Interviewer: How does the starting design, a 76-residue minibinder, sit on its target, bis(5'-nucleosyl)-tetraphosphatase [asymmetrical] from a Planctomycetota bacterium?

Target: MSASLQFTPPPLPSLSESKISAAGLLLRRWHGGTDGHWRWLLVQNRKRGEWGFPKGHQDPGESLRETALRECAEETGIALLSIHEPPFELVYALPSGKAKQVAYFPARTSQERVVLSREHQAFAWLPRRDVRKRLIHDTLQKLFLAHVRSLE

Starting design: VPEPEQEPEPGELSVEQQIAEAEQIARTTTDPRRRRFAEIKLEALRLGPLVRTEEERRVLTNRIAEMAAKARAEFQ

A model of the two together, with the target as the first chain:
């Protein structure tokens, strides 16, 4: 069955696309020199204790790429990086029942030092297998695996 | 020596494109927080290509992290 033949997307709320849009980084760093491997930065939310990529809500006037970069700098202190388009996108339901859309941009950095914002309690640079174990949401795990496969 | 860092990935924006975008934001925004982060990005983008040693890289990355932390504290 092909959903694309019958797909009519529901009307978006007139106000909400920019208000519920968020962006983050699939930020990776090479670890270990010649025999190394990629590690990704995860941060742990203080309020819920959940691990995820640095991300946040879009401010008025920002592109989603600008949002991802600003939120990464604010949450982790990392601004020295390269960023890749297009993003991977994820849609999921919030506890309130509202939909949230997040764009995740692949990015690379040489900066290892992290200065966490107050909203996070921990960070980790993790290899791909440990990222999968740390992420608890199935859709985010699938998005991450798609990203990893695009690097192979 | 990290070999994968030297090749641009498909879809990666050039340093020049990123600089042009950040300069436009810094010139046109009325939001001092947004301007500050555009300026931090410009610092990283302009100095990054000039880094030639691992020690220089560490100094620059620490400086950028400090600038971001100060901006976050200022605009809390």
């Amino acid at each position: 069955m092909s959903a694309s033949l019958q797909f009519t997307p529901p009307p978006l709320p007139s106000l909400s696309e920019s208000k519920i849009s968020a962006a983050g980084l699939l930020l990776r760093r090479w670890h270990g020199g010649t025999d190394g491997h990629w590690r990704w930065l995860l941060v742990q939310n203080r309020k819920r204790g959940e691990w995820g990529f640095p991300k946040g809500h879009q401010d008025p006037g920002e592109s989603l790429r600008e949002t991802a970069l600003r939120e990464c700098a604010e949450e982790t202190g990392i601004a020295l990086l390269s960023i890749h388009e297009p993003p991977f996108e994820l849609v999921y339901a919030l506890p309130s029942g509202k939909a949230k859309q997040v764009a995740y941009f692949p990015a690379r950095t040489s900066q290892e030092r992290v200065v966490l914002s107050r909203e996070h309690q921990a960070f980790a640079w993790l290899p791909r297998r440990d990222v999968r174990k740390r992420l608890i949401h199935d859709t985010l795990q699938k998005l991450f695996l798609a990203h990893v496969r695009s690097l192979e | 020596v990290p070999e994968p860092e030297q090749e641009p990935e498909p879809g990666e924006l050039s340093v020049e494109q990123q600089i042009a975008e950040a300069e436009q934001i810094a010139r046109t925004t009325t939001d001092p927080r947004r301007r500050r982060f555009a300026e931090i990005k410009l610092e990283a983008l302009r100095l990054g290509p000039l880094v030639r040693t691992e020690e220089e890289r560490r100094v620059l990355t620490n400086r950028i992290a400090e600038m971001a932390a100060k901006a976050r504290a200022e605009f809390q």

Designer: All structures and outcomes here are computed predictions, not laboratory measurements. The binder has an opening loop and three helices. The loop runs beside the target's strand around I83, pairing backbone to backbone. Helices 1 and 2 meet the target helix bearing R65 to E74, while helix 3 lies across the target loops around G77 and V115. Each mutant is made from the incumbent, the best design so far, and compared with it.

Interviewer: In binder helix 3, A68 rests against target A73 and G77. What does A68N do?

Designer: It is predicted to impair binding severely, so the starting design stays. No reliable pose emerges to show new contacts. Alanine probably fits a tight spot that cannot accommodate a larger, polar amide.

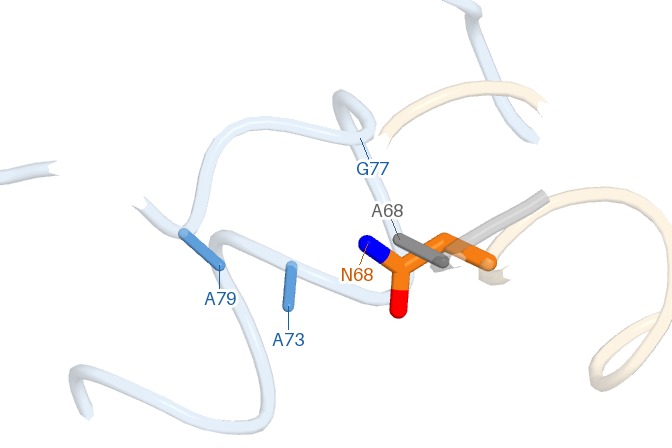
Binder A68N with target A73, G77 and A79; close-ups show the old side chain gray, the new one orange and target residues blue. Only one of the repeated predictions is pictured each time, with dashes for its possible hydrogen bonds; the text counts only contacts that most of the models share.

Interviewer: Binder I25, in helix 1, leans on target E66. How does I25Q fare?

Designer: This mutant is predicted to bind worse and is dropped. Its placement is too uncertain to describe, but isoleucine may supply nonpolar packing that the more flexible, polar glutamine cannot match.

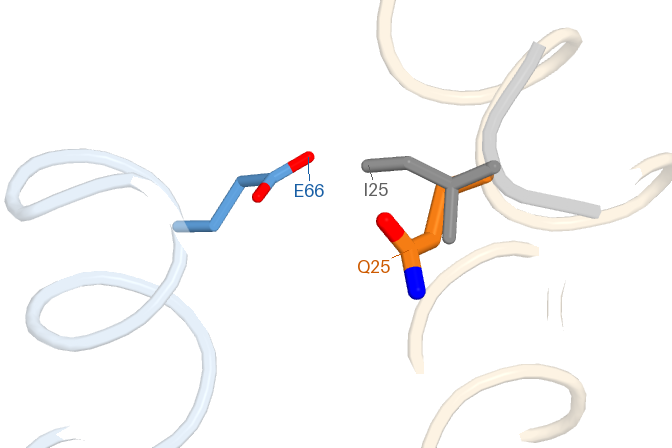
Binder I25Q beside target E66.

Interviewer: What about T61S, where the binder's helix 3 touches target Q111?

Designer: It is predicted to bind far better and becomes the incumbent. Serine keeps that contact and hydrogen bonds to the backbone of target E112 and R113, while binder N62 gains a hydrogen bond to target R113. Losing threonine's methyl group may let the hydroxyl settle closer to this loop.

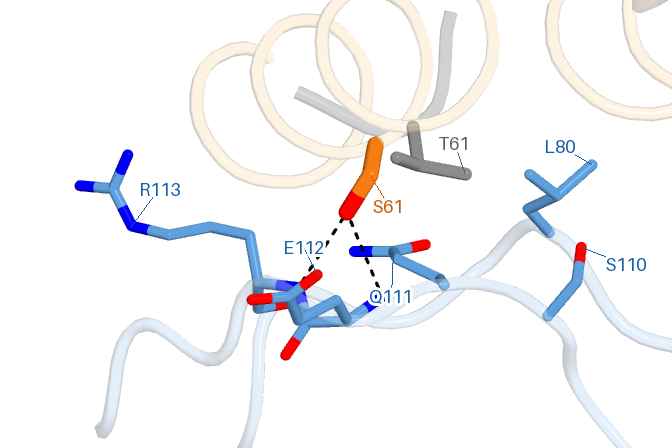
Binder T61S among target L80 and S110 through R113.

Interviewer: Binder P2, in the opening loop, touches target W30 in the starting design but has no consistent partner now. And P2L?

Designer: Predicted binding is about the same, so proline stays. Leucine only grazes target G33, and binder E9 loses its salt bridge to target R108. The tip of the loop probably contributes little.

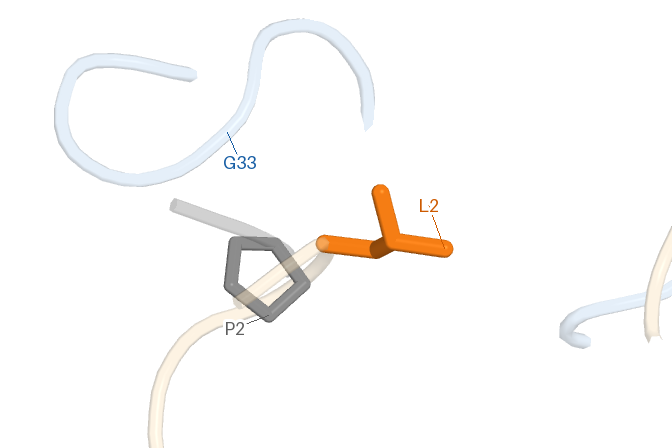
Binder P2L near target G33.

Interviewer: Further along that loop, L13 lies against target R65 and E85 and pairs its backbone with target I83. What happens with L13K?

Designer: The substitution is predicted to impair binding greatly and is rejected. Lysine still touches target R65, bringing two positive charges together. The backbone pairing disappears, as does binder E9's salt bridge to target R108. Repulsion plausibly dislodges a loop that leucine helps anchor.

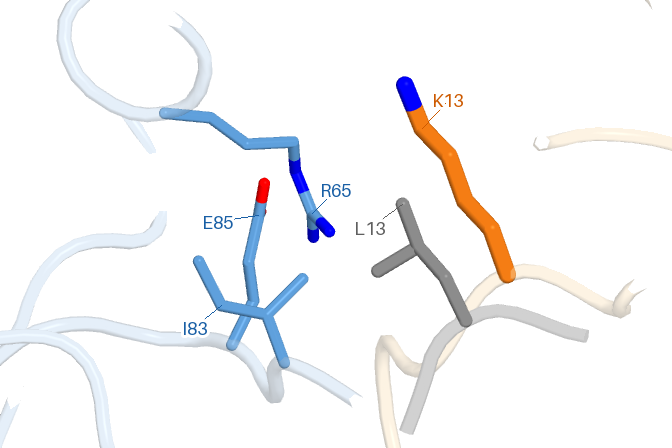
Binder L13K with target R65, I83 and E85.

Interviewer: Binder P4, also in the loop, starts with a backbone hydrogen bond to target R108 but has no lasting contact in the incumbent. What of P4H?

Designer: This mutant is predicted to bind better and takes over as incumbent. Histidine merely brushes target R108, so the contacts do not explain the gain.

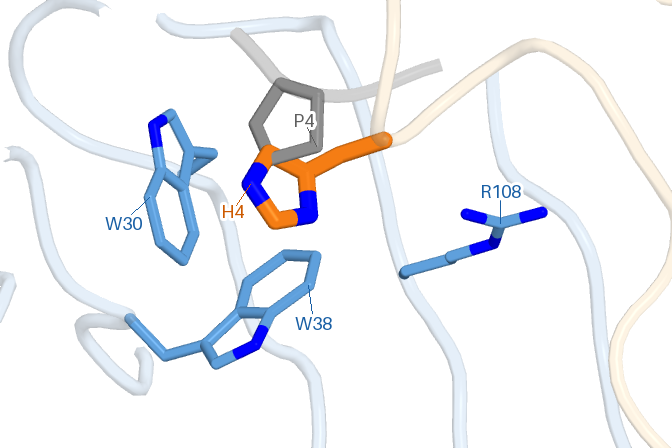
Binder P4H with target W30, W38 and R108.

Interviewer: In binder helix 2, K41 touches target L69 and hydrogen bonds to the backbone of target A79. How does K41R compare?

Designer: It is predicted to improve binding and is carried forward. Arginine keeps both contacts and also bonds to the backbone of target L81, while binder Q18 gains a hydrogen bond to the backbone of target I83. Arginine's broad tip can bridge carbonyls, though that need not be the cause of the gain.

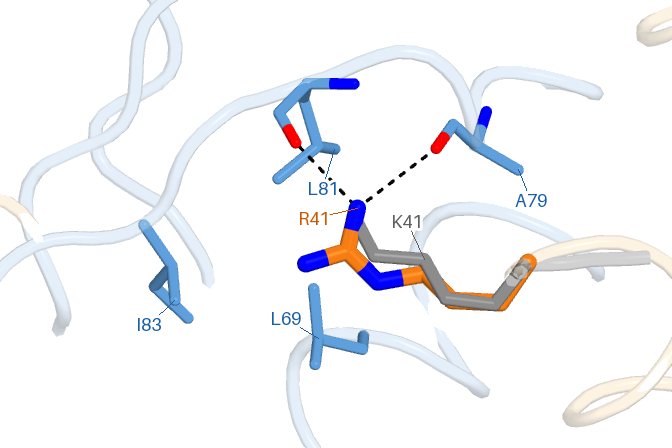
Binder K41R among target L69, A79, L81 and I83.

Interviewer: The binder's loop residue P8 just skims target R108. Does P8Q matter?

Designer: Predicted binding hardly moves, and the incumbent stands. Glutamine makes the same glancing contact, apparently finding no firm partner for its amide.

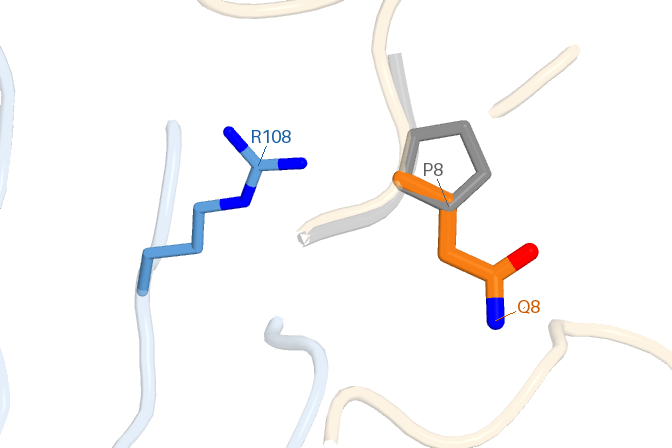
Binder P8Q near target R108.

Interviewer: Its neighbour E9 forms salt bridges with target R28 and R108 and lies against target H84. What does E9L do?

Designer: The mutant is predicted to bind about as well and is not kept. Leucine retains only the contact with target H84, while binder E3 picks up target W30. The salt bridges may be worth little overall, as often happens where water competes for charged groups.

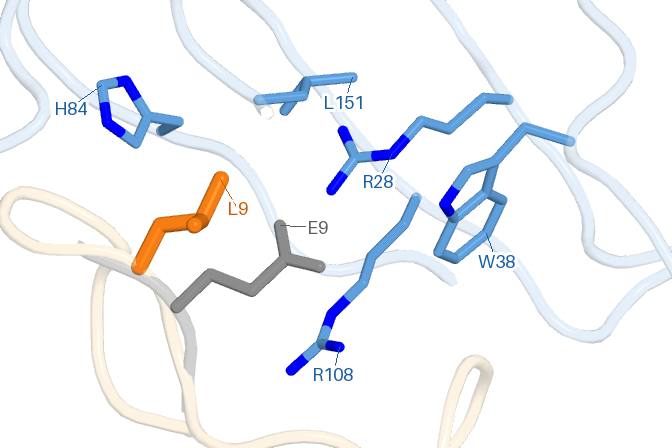
Binder E9L with target R28, W38, H84, R108 and L151.

Interviewer: Binder F37, in helix 2, covers target R70, A73 and E74. And F37Y?

Designer: There is no real change in predicted binding, so phenylalanine remains. Tyrosine covers the same residues, suggesting that the ring does the work and the hydroxyl adds little.

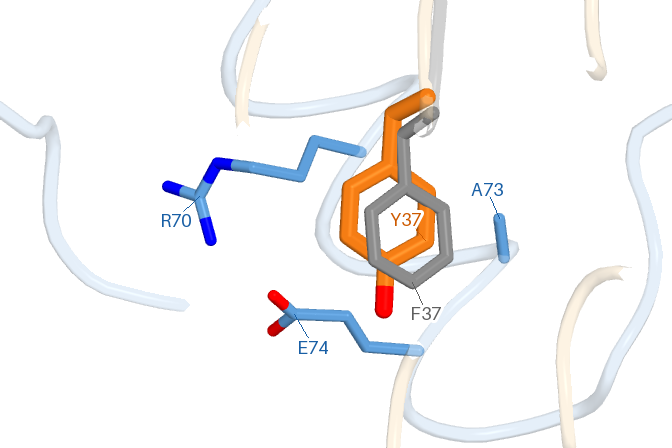
Binder F37Y against target R70, A73 and E74.

Interviewer: In the binder's loop, G11 shares a backbone hydrogen bond with target E85. What follows from G11N?

Designer: Binding is predicted to stay level, and glycine is retained. Asparagine preserves the bond and also rests against target E85. A backbone interaction can presumably survive a new side chain when there is room for it.

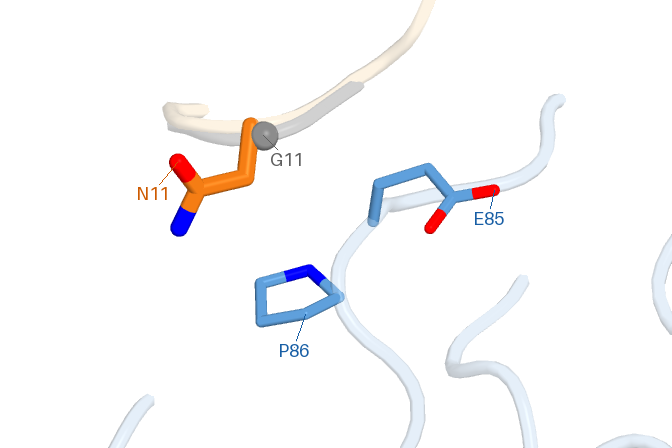
Binder G11N beside target E85 and P86.

Interviewer: Back at binder P8, with its faint touch on target R108, how does P8D fare?

Designer: It is predicted to bind much like the incumbent, which stays. Aspartate finds no stable target partner, so an opposite charge in the neighbourhood does not guarantee a salt bridge.

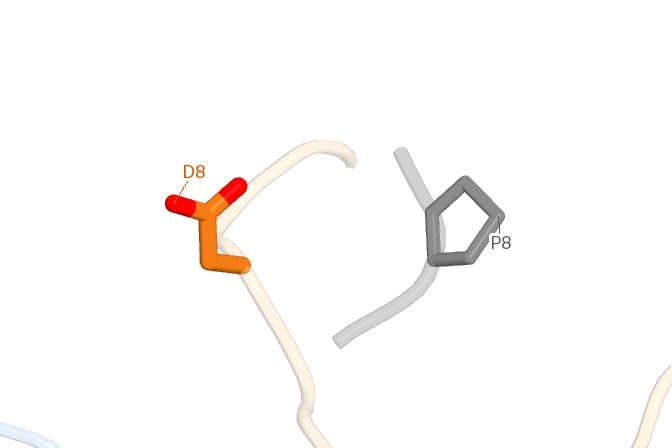
Binder P8D, with the old binder laid onto the new pose and no target residue close enough to draw.

Interviewer: And E9W, replacing the binder's loop glutamate that bridges target R28 and R108?

Designer: Predicted binding is essentially unchanged, so glutamate stays. Tryptophan spreads over target W38, H84, R108 and L151, perhaps trading salt bridges for packing. With charged, aliphatic and aromatic residues faring alike, this position looks permissive.

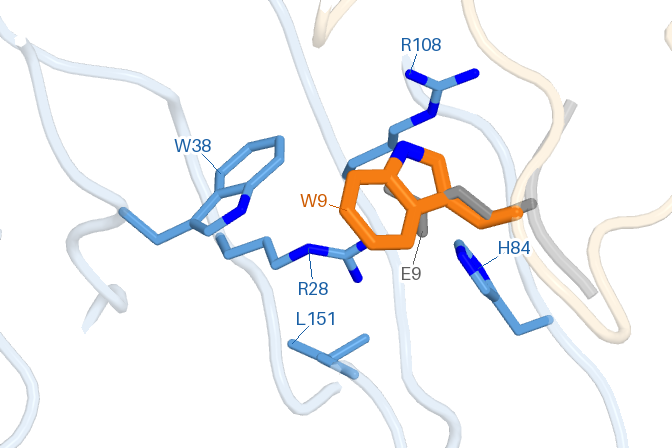
Binder E9W with target R28, W38, H84, R108 and L151.

Interviewer: Binder R72, in helix 3, hydrogen bonds to the backbone of target E74, V115 and L116 and touches target S117. What does R72I do?

Designer: It is predicted to impair binding and is discarded. Isoleucine contacts target E74, V115 and S117, but its side chain cannot donate hydrogen bonds. Arginine probably ties the target's helix and loop to the binder in a way that packing cannot replace.

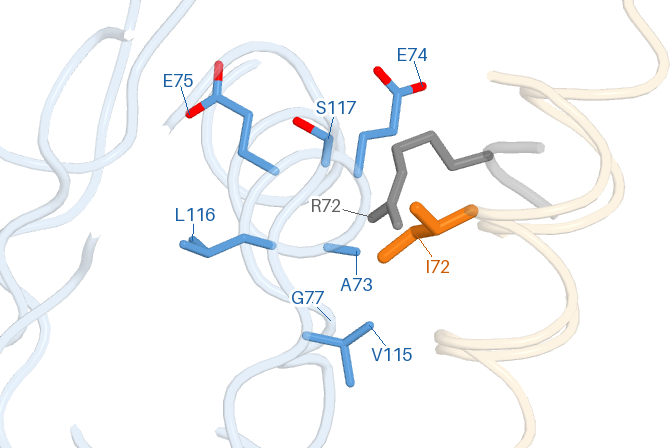
Binder R72I with target residues including E74, V115, L116 and S117.

Interviewer: Binder R41 now reaches from helix 2 to target L69 and the backbone of target A79 and L81. What about R41Q?

Designer: The two are predicted to bind similarly, and arginine stays. Glutamine keeps the contact with target L69 but loses those backbone bonds, and binder Q18 loses its bond too. So neither the bonds nor the positive charge seems essential, and the contacts leave arginine's advantage over lysine unexplained.

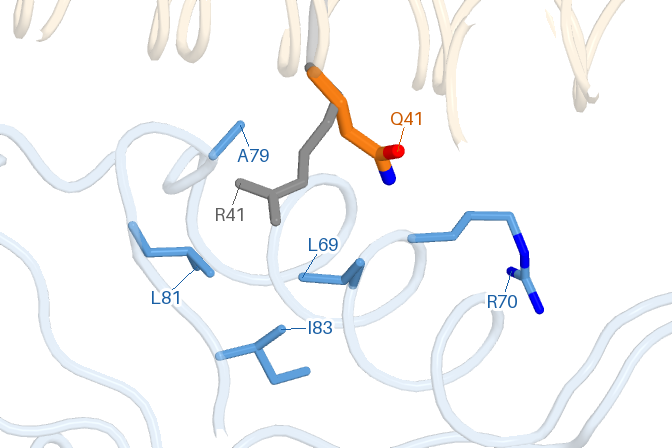
Binder R41Q among target L69, R70, A79, L81 and I83.

Interviewer: In helix 3, binder S61 touches target Q111 and bonds to the backbone of target E112 and R113. How does S61Y compare?

Designer: The mutant is predicted to bind worse, so serine is kept. Tyrosine lies against target L80, S110 and Q111 without those hydrogen bonds, while binder L60 and I64 lose contact with target L80 and Q111, respectively. Given threonine's showing as well, the site seems to prefer a hydroxyl with very little bulk around it.

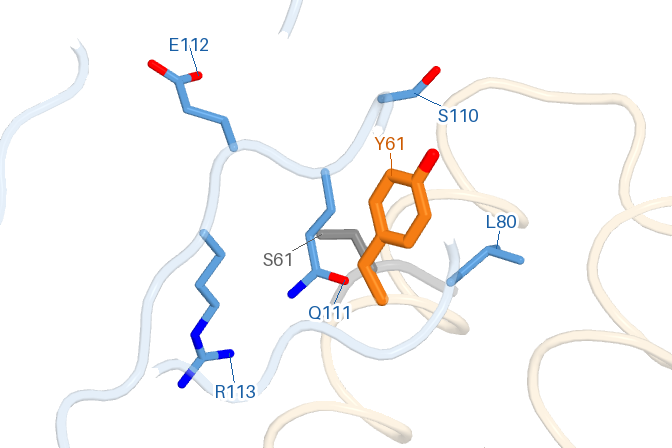
Binder S61Y among target L80 and S110 through R113.

Interviewer: The binder's own E66, in helix 3, forms a salt bridge with target R113. And E66D?

Designer: That leaves predicted binding about where it is, and the substitution is not adopted. Aspartate makes the same bridge, probably because the long, flexible arginine can accommodate a shorter partner.

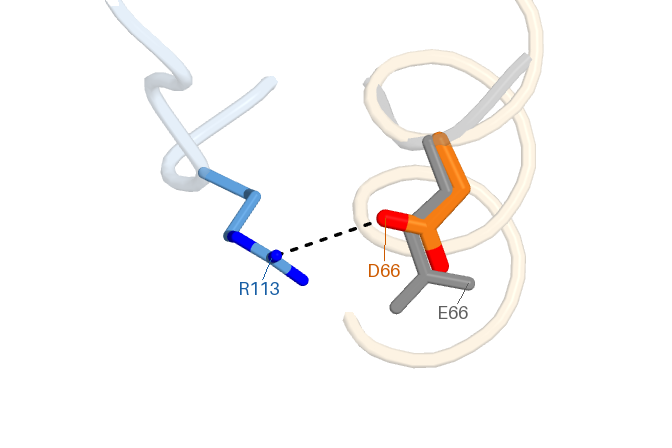
Binder E66D beside target R113.

Interviewer: Next to it, binder A65 also touches target R113. What happens with A65V?

Designer: It is predicted to bind comparably, so alanine remains. Valine adds contacts with target G77 and V115, but binder S61 loses its contact with target Q111 and its bond to target E112. The gains and losses may cancel.

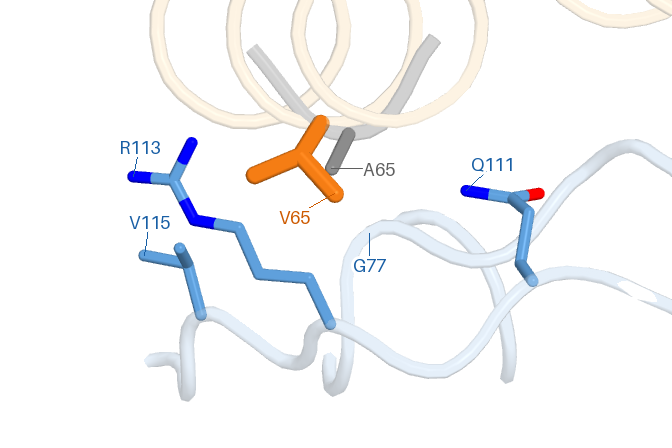
Binder A65V with target G77, Q111, R113 and V115.

Interviewer: Binder I64, on the same helix, sits against target A79 and Q111. What does I64V do?

Designer: Little changes in predicted binding, and the incumbent holds. Valine reaches both residues, although binder R72 loses its bond to target V115. Isoleucine's extra carbon appears dispensable.

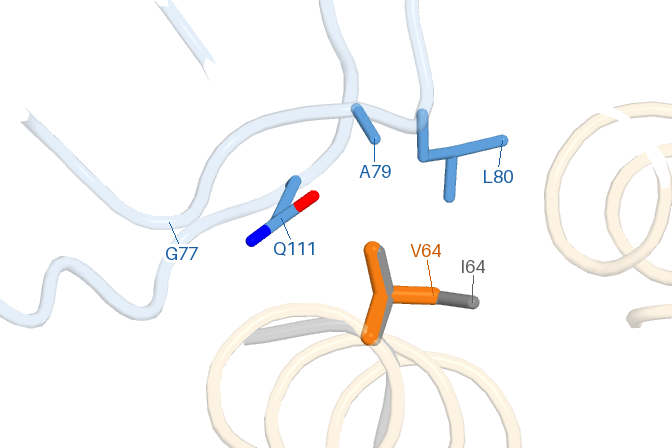
Binder I64V with target G77, A79, L80 and Q111.

Interviewer: Which design comes out best overall?

Designer: The one carrying T61S, P4H and K41R. It is predicted to bind far better than the starting design, and its interface is modelled with confidence.

Final design: VPEHEQEPEPGELSVEQQIAEAEQIARTTTDPRRRRFAEIRLEALRLGPLVRTEEERRVLSNRIAEMAAKARAEFQ

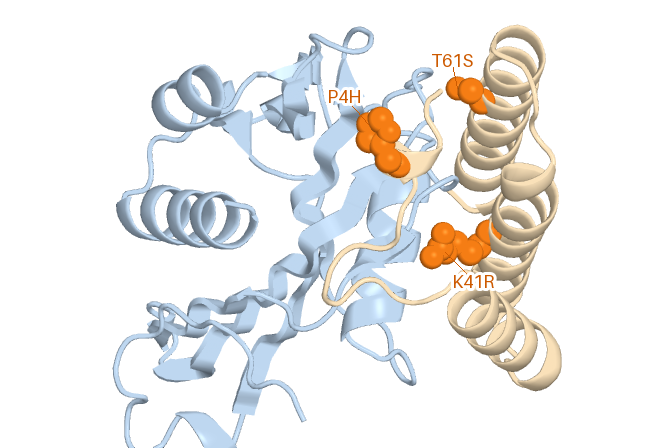
The whole final complex, target pale blue and binder pale orange, with the side chains changed by P4H, K41R and T61S as orange spheres.

Interviewer: What does this target want from a binder?

Designer: The predictions favor a close fit along binder helix 3: serine at 61 to hydrogen bond with the target's loop backbone, a small alanine at 68 against target A73 and G77, and arginine at 72 to reach backbone carbonyls. They also favor nonpolar side chains at binder 13 and 25, even though these face the charged target residues R65 and E66. Histidine is preferred to proline at binder 4, and arginine to lysine at binder 41, where glutamine does about as well; neither preference has a clear structural explanation.

Binder positions 2, 8, 9 and 11 tolerate the substitutions tried, as do 37, 64, 65 and 66, which see only conservative ones. The predictions argue against a positive charge at binder 13, a polar amide at 25 or 68, bulk at 61, and exchanging the hydrogen bonds at 72 for nonpolar contact.